# A nanobody against a Weissella confusa DUF722 protein

The surface this nanobody covers on its target, a DUF722 domain-containing protein from Weissella confusa, is mostly helical. Acidic side chains lie among tyrosines, methionines and leucines, with a few basic residues nearby.

Target sequence: MEDIGLADKVDRLLRDYFDGTMDKQIKAREMYLKFHNDVDENVGGGRAQYKFNNAVESQMITLEQDFELRELNHNKMIVEMWLNGLGQDEYDVLDMHYGMRYTWYKIALELNKSVTALQRWKREFKSSVSHYVDL

Starting nanobody: QVQLVETGGGLVQPGGSLRLSCTASGFTFEVSRMNWVRQAPGKGLEWLSGISSRYGRPYYADSVKGRFTISRDNAKNTLYLQMNSLQPDDTAVYFCARGGVRDEIDGFEYWGQGTQVTVSS

Predicted structure:
Amino acid sequence: MEDIGLADKVDRLLRDYFDGTMDKQIKAREMYLKFHNDVDENVGGGRAQYKFNNAVESQMITLEQDFELRELNHNKMIVEMWLNGLGQDEYDVLDMHYGMRYTWYKIALELNKSVTALQRWKREFKSSVSHYVDL
Amino acid sequence: QVQLVETGGGLVQPGGSLRLSCTASGFTFEVSRMNWVRQAPGKGLEWLSGISSRYGRPYYADSVKGRFTISRDNAKNTLYLQMNSLQPDDTAVYFCARGGVRDEIDGFEYWGQGTQVTVSS
């Protein structure tokens, strides 16, 4: 998926979390690794047999050691940490904006708040959590 | 491994009510957004309702707002749809699904088998 415009990494992580992309990516990677039992992917490089006979143990080691899956799970954990301190209205703002793709006007109506206050809150929230993603 | 199993469908008279259930397994239900979608005979999929993960905020399509109520019981890994004031054009197969954006149904990653609801006298 191309990154259109100058999307903030915080915005990308929140969008992926709330619209289901992050979980879809995690599941897709887990399924890929489950059907490929070799973490280093040196299949056929002088070895006559793959390690398919220890599939269960190999699958567990593959999942734990896979860099891409670890990054996806790490990013999910970071987003969940950001959300842990939010109350219902704050969580609902993010869920409506990123997950339901509501306009700010519609979110303001649903929560009985002003568009200006919601946009200011989101900017402040993003600023407060951006330190964790610029590593 | 992931399973979603819908129950509670059946035959009901116009004006009647049904409560659908969807039992989930194989994933962490309480942190997942859940949805109800239906498919009327010969028609495409129609998103009806969704419910957020953490605080359970419900969302509804305009076509069912006021008549249908989505809810969840995280202790039982079960999603519900209470359907009131049913009319013949509510006749469809009803699916529960896990996914994020309501109007991108083709992006939902897990689906149940569906349960038939028939509204007829």

All structures and outcomes are computed rather than measured, with each shift in binding reflecting how a structure prediction model rates the mutant's interface. Each mutant is built from and compared with the baseline, the best design so far.

## 1. R33→L

In the binder's CDR1, R33 forms a salt bridge with target D95. What does leucine do here?

Predicted binding is weaker, and the mutant has no reliable placement. Leucine cannot pair with a carboxylate, so the missing salt bridge is the likely cost.

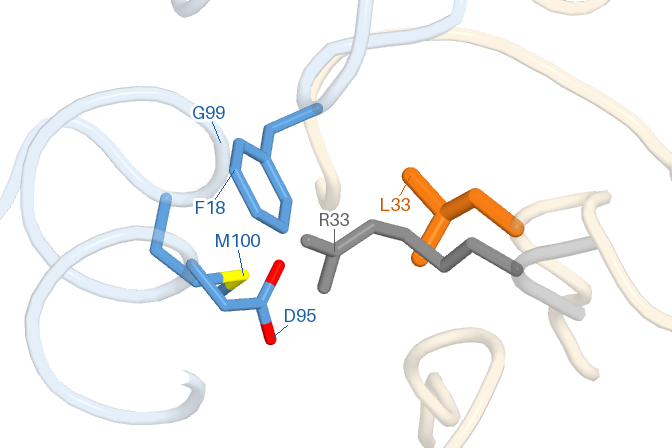
R33→L near target F18, D95, G99 and M100, with the old side chain gray, the new one orange and target residues blue. The close-ups each come from a single predicted structure, whose polar contacts are dashed; the text goes by what most predictions agree on, which may be fewer bonds.

## 2. R33→K + Y55→K + R102→Q

Binder R33 pairs with target D95, and R102 in CDR3 rests on target M100. Y55 in CDR2 hydrogen-bonds to the target's L86 backbone and lies against G87, Q88 and Y91. How does replacing all three fare?

The mutant is predicted to bind far worse, and its contacts are uncertain. Lysine keeps the charge at 33 but offers no ring at 55; the individual effects cannot be separated.

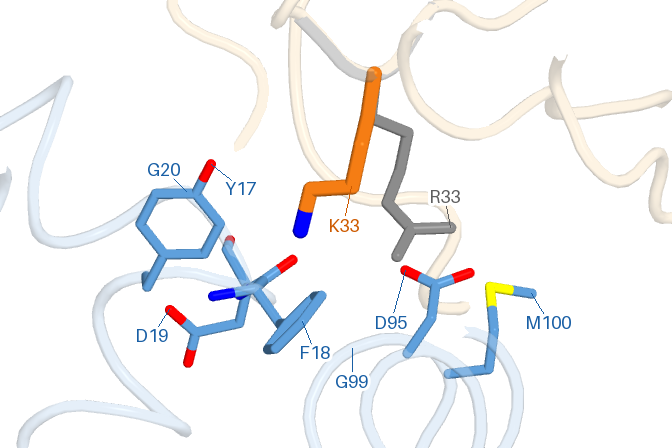
R33→K, overlaid on the baseline pose, near target D19, D95 and M100.

## 3. G107→E

G107 in CDR3 grazes target K24. What follows from putting an acid near that lysine?

The change is predicted to impair binding. No dependable structure emerges to show a salt bridge, and the loop may need glycine's small size or flexibility.

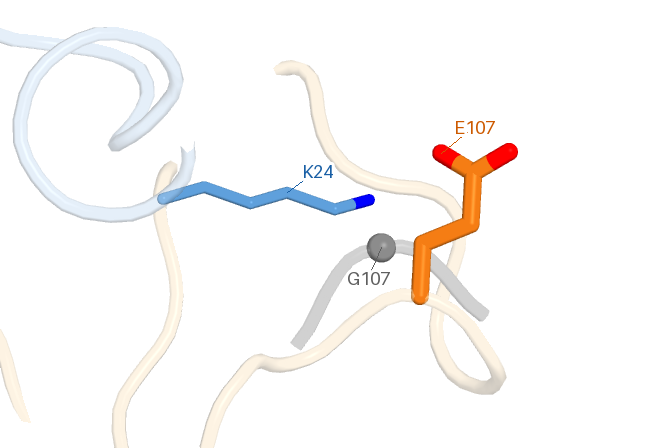
G107→E, overlaid on the baseline pose, near target K24.

## 4. Y59→V

Y59 in CDR2 hydrogen-bonds to target D95 and nestles against M96, M100 and Y102. Can valine take its place?

Predicted binding is much weaker, with no settled docking. Valine has no hydroxyl and is probably too short to cover this hydrophobic patch.

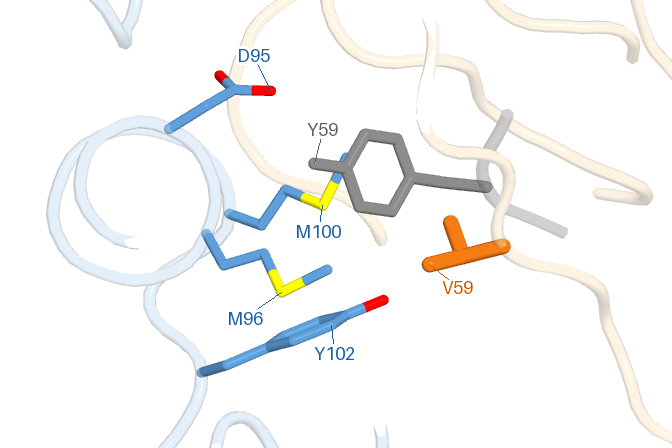
Y59→V near target D95, M96, M100 and Y102.

## 5. R54→V + Y55→L + G100→I

In CDR2, R54 leans on target L83 and Y91, while Y55 meets target L86, G87, Q88 and Y91. G100 in CDR3 skims target F18, D19, G20 and G99. How do three aliphatic replacements compare?

Together they are predicted to be very damaging, leaving the binder's position unclear. Lost CDR2 contacts or crowding at 100 could be responsible.

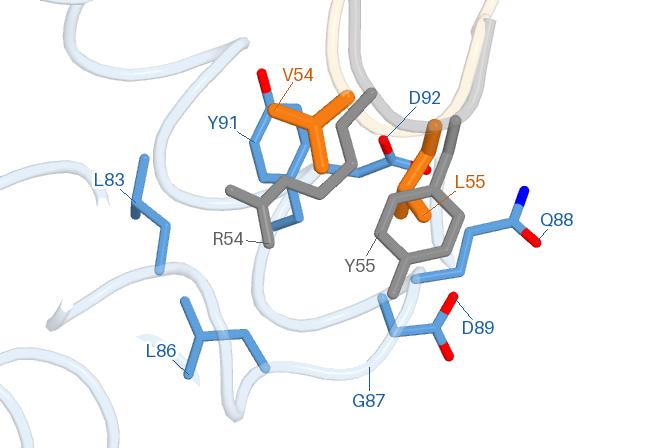
R54→V + Y55→L, overlaid on the baseline pose, near target L83, L86, Q88 and Y91.

## 6. R33→V + V101→T + Y110→D

Binder R33 pairs with target D95, while in CDR3, V101 touches target D19 and Y110 lies against target K27. What happens when all three change?

This mutant is predicted to bind far more weakly and cannot be placed with confidence. Removing the charge at 33 plausibly contributes, though no change is isolated.

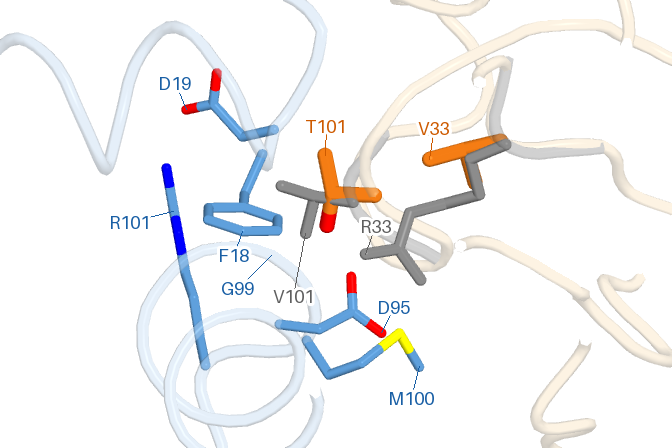
R33→V + V101→T, overlaid on the baseline pose, near target D19, D95 and R101.

## 7. R33→G

What if binder R33, the partner of target D95, has no side chain at all?

Glycine is predicted to impair binding severely, and the geometry is unresolved. Like leucine, it forfeits the salt bridge; its larger penalty may reflect lost bulk or a looser backbone.

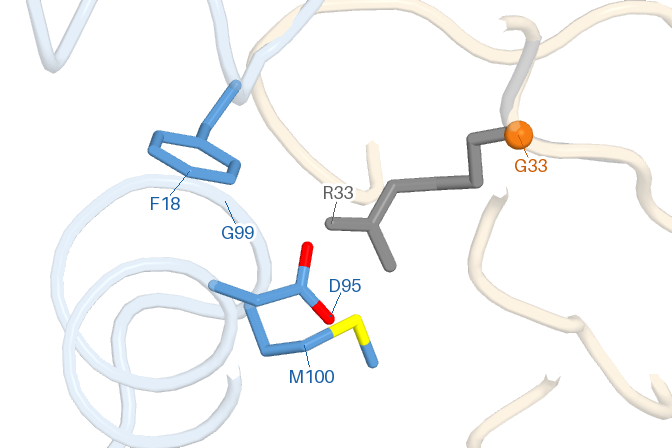
R33→G, overlaid on the baseline pose, near target F18, D95, G99 and M100.

## 8. R57→T

R57 in CDR2 forms salt bridges with target D92 and E110 and presses against M96. How does threonine do?

The mutant is predicted to bind worse, without a trustworthy pose. A short, neutral side chain presumably cannot engage the two acids.

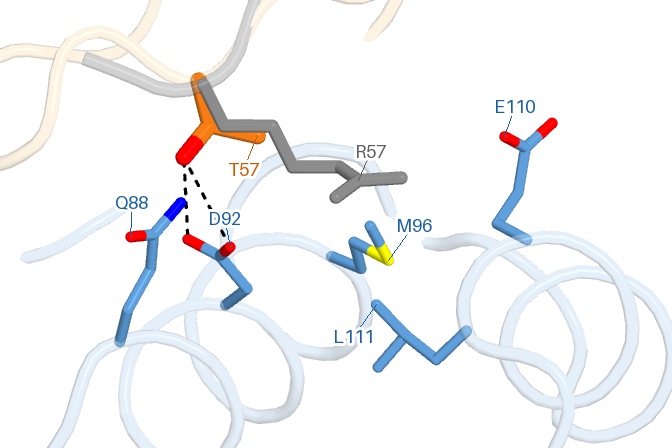
R57→T near target D92, M96 and E110.

## 9. S52→Y

S52 in CDR2 only brushes target Y91 and D95. What does a large ring bring?

Predicted binding is weaker, and no new contacts can be assigned. Tyrosine may crowd the area where binder R33 and Y59 reach target D95.

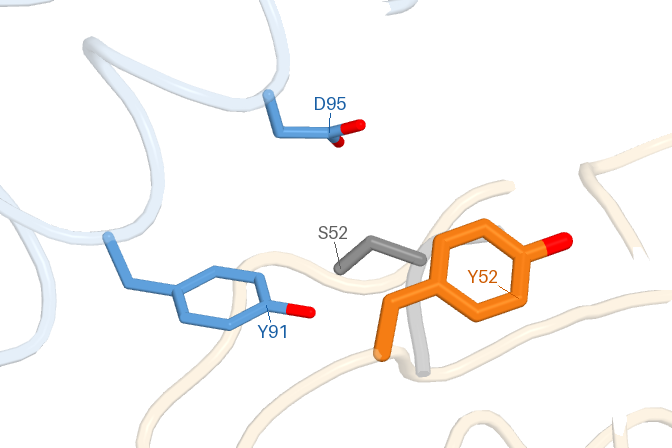
S52→Y near target Y91 and D95.

## 10. R54→N + V101→N + Y110→Q

Binder R54 contacts target L83 and Y91, V101 contacts target D19, and Y110 contacts target K27. Do amides suit these positions?

The combination is predicted to bind much worse, with no clear arrangement. Packing may suffer at several sites, but the loss cannot be pinned on one.

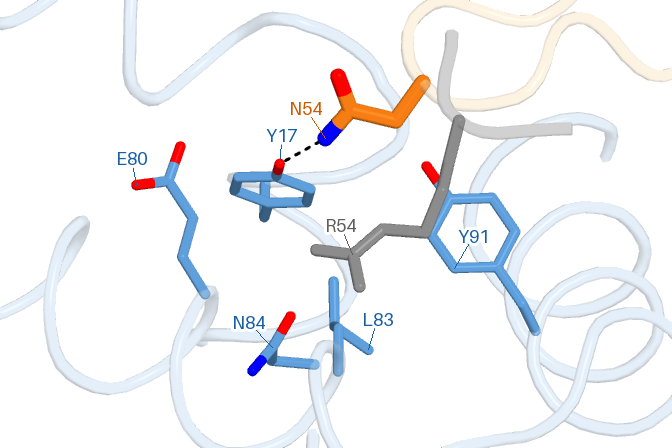
R54→N near target E80, L83, N84 and Y91.

## 11. S53→G

S53 in CDR2 hydrogen-bonds to target Y91. What is the effect of removing its side chain?

Predicted binding is much stronger, and this mutant becomes the baseline. G53 makes only glancing contact with target Y91, so the contacts do not explain the gain. Glycine may relieve crowding or permit a more favorable turn.

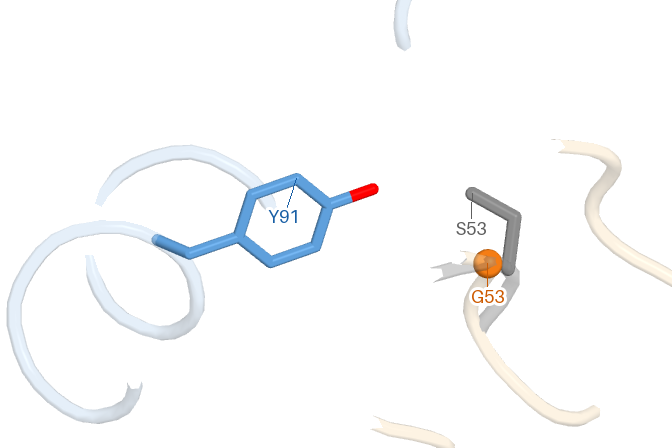
S53→G near target Y91.

## 12. R54→G

Binder R54, now next to G53, rests on target L83 and Y91. How does another glycine fare?

It is predicted to be highly damaging. G54 just grazes target Q88, and binder Y55 loses its hydrogen bond to target L86 and its packing against G87 and Y91. Binder T28 and V31 gain contacts with target E80, and the V31 backbone hydrogen-bonds to target Y91. Consecutive glycines may loosen CDR2 enough to shift the interface.

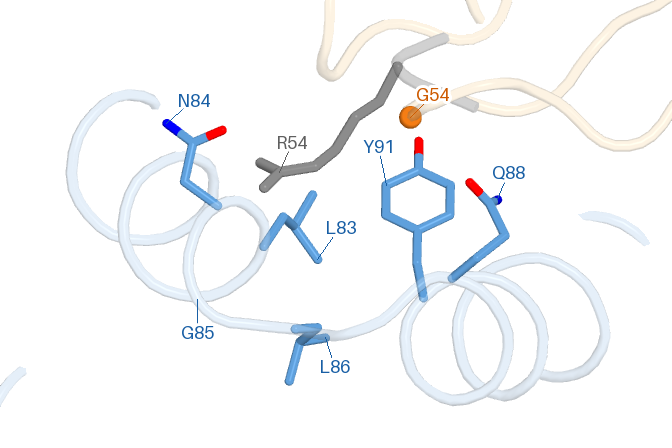
R54→G near target L83, L86, Q88 and Y91.

## 13. G53→I

Binder G53 scarcely meets target Y91. What does a branched hydrophobic side chain do there?

The mutant is predicted to bind far more weakly, and its placement is uncertain. Since glycine also outranks serine, this position probably has little room or needs an unusual backbone shape.

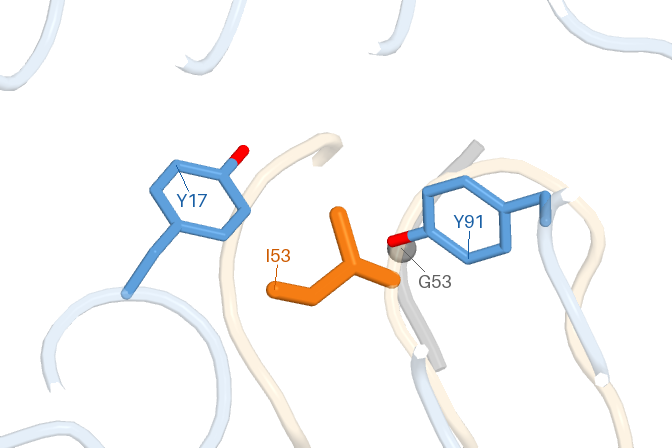
G53→I near target Y17 and Y91.

## 14. Y55→H

Binder Y55 hydrogen-bonds to the target's L86 backbone and covers G87, Q88 and Y91. Can a different ring serve?

Histidine is predicted to impair binding greatly, giving no reliable complex. The smaller ring may be unable to supply both the reach and the packing.

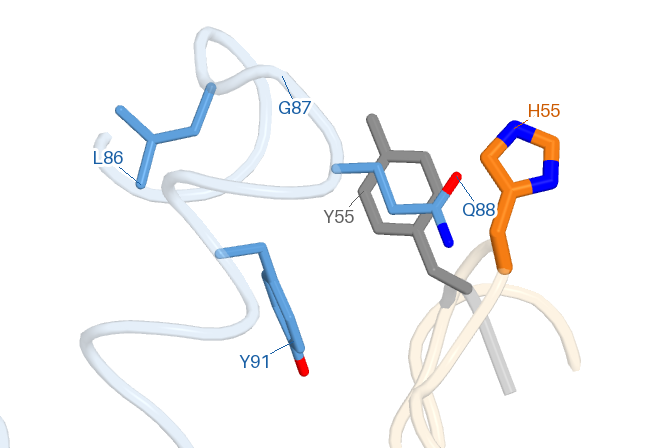
Y55→H near target L86, G87, Q88 and Y91.

## 15. V31→T + R57→H + Y59→F

V31 in CDR1 lightly touches target Y17 and E80. Binder R57 bridges target D92 and E110, and binder Y59 hydrogen-bonds to target D95 beside the methionine patch. What do these changes do together?

Predicted binding is far weaker, and the contacts are undetermined. Histidine is mostly neutral and phenylalanine lacks a hydroxyl, so lost bonds to the acids are a plausible shared cause.

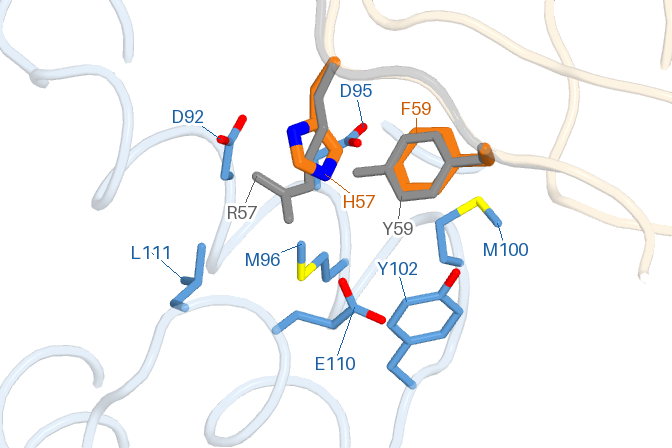
R57→H + Y59→F, overlaid on the baseline pose, near target D92, D95, M96 and E110.

## 16. R54→S

Binder R54 lies against target L83 and Y91. How does serine compare?

The change is predicted to be tolerated, with about the same result as the baseline, which keeps R54. S54 still packs against target Y91. This suggests that glycine's penalty comes from flexibility or losing that contact, rather than losing the charge.

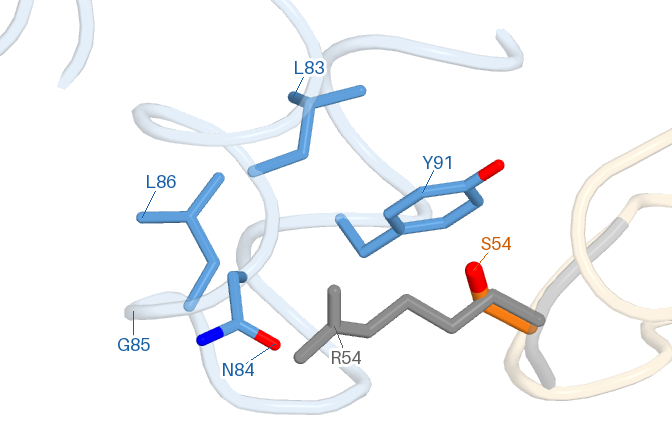
R54→S near target L83, N84 and Y91.

## 17. V31→L + R102→A + E109→D

Binder V31 brushes target Y17 and E80, and binder R102 has no consistent contact in this baseline. E109 in CDR3 sits against the like-charged target D23, its backbone hydrogen-bonded to target K27. What comes of enlarging one side chain and shortening two?

The mutant is predicted to bind more tightly and becomes the baseline. L31 packs against target E80, and A102 against target M100. D109 keeps the backbone bond to target K27 without crowding D23. Better packing and less repulsion may both help, but no single change can take the credit.

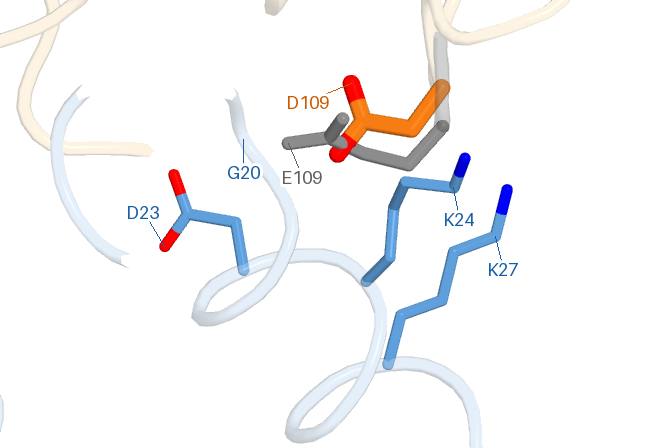
E109→D near target G20, D23, K24 and K27.

## The resulting design

The best design overall carries V31→L + S53→G + R102→A + E109→D. It has a confidently modelled interface and is predicted to bind far better than the start.

Its sequence: QVQLVETGGGLVQPGGSLRLSCTASGFTFELSRMNWVRQAPGKGLEWLSGISGRYGRPYYADSVKGRFTISRDNAKNTLYLQMNSLQPDDTAVYFCARGGVADEIDGFDYWGQGTQVTVSS

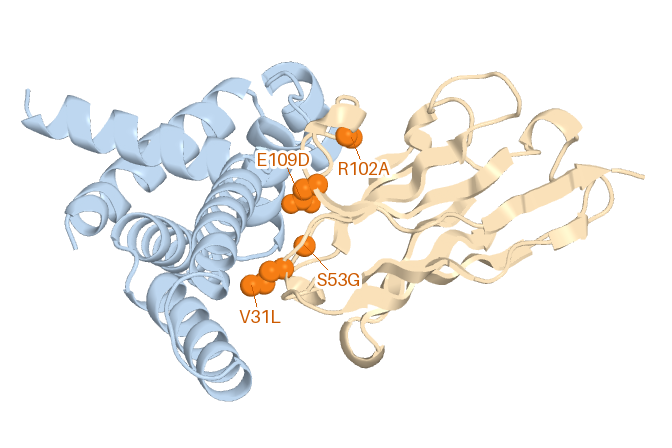
The whole final complex, with the target pale blue, the binder pale orange and side chains that differ from the start as orange spheres.

## What this target wants from a binder

The predictions favor an interface carried by two arginines and two tyrosines. Binder R33 pairs with target D95, and binder R57 with target D92 and E110. Binder Y55 and Y59 each combine packing with a hydrogen bond, to the target's L86 backbone and D95 respectively.

They also favor glycine at binder position 53, followed by a side chain at 54 that reaches target Y91, either arginine or serine. Binder L31, A102 and D109 are favored as a group, perhaps partly because the shorter acid stays clear of target D23.

The changes to avoid are those predicted to weaken binding: uncharged replacements at binder positions 33 and 57, smaller residues at 55 and 59, bulk at 52 or 53, a second glycine at 54, and glutamate at 107.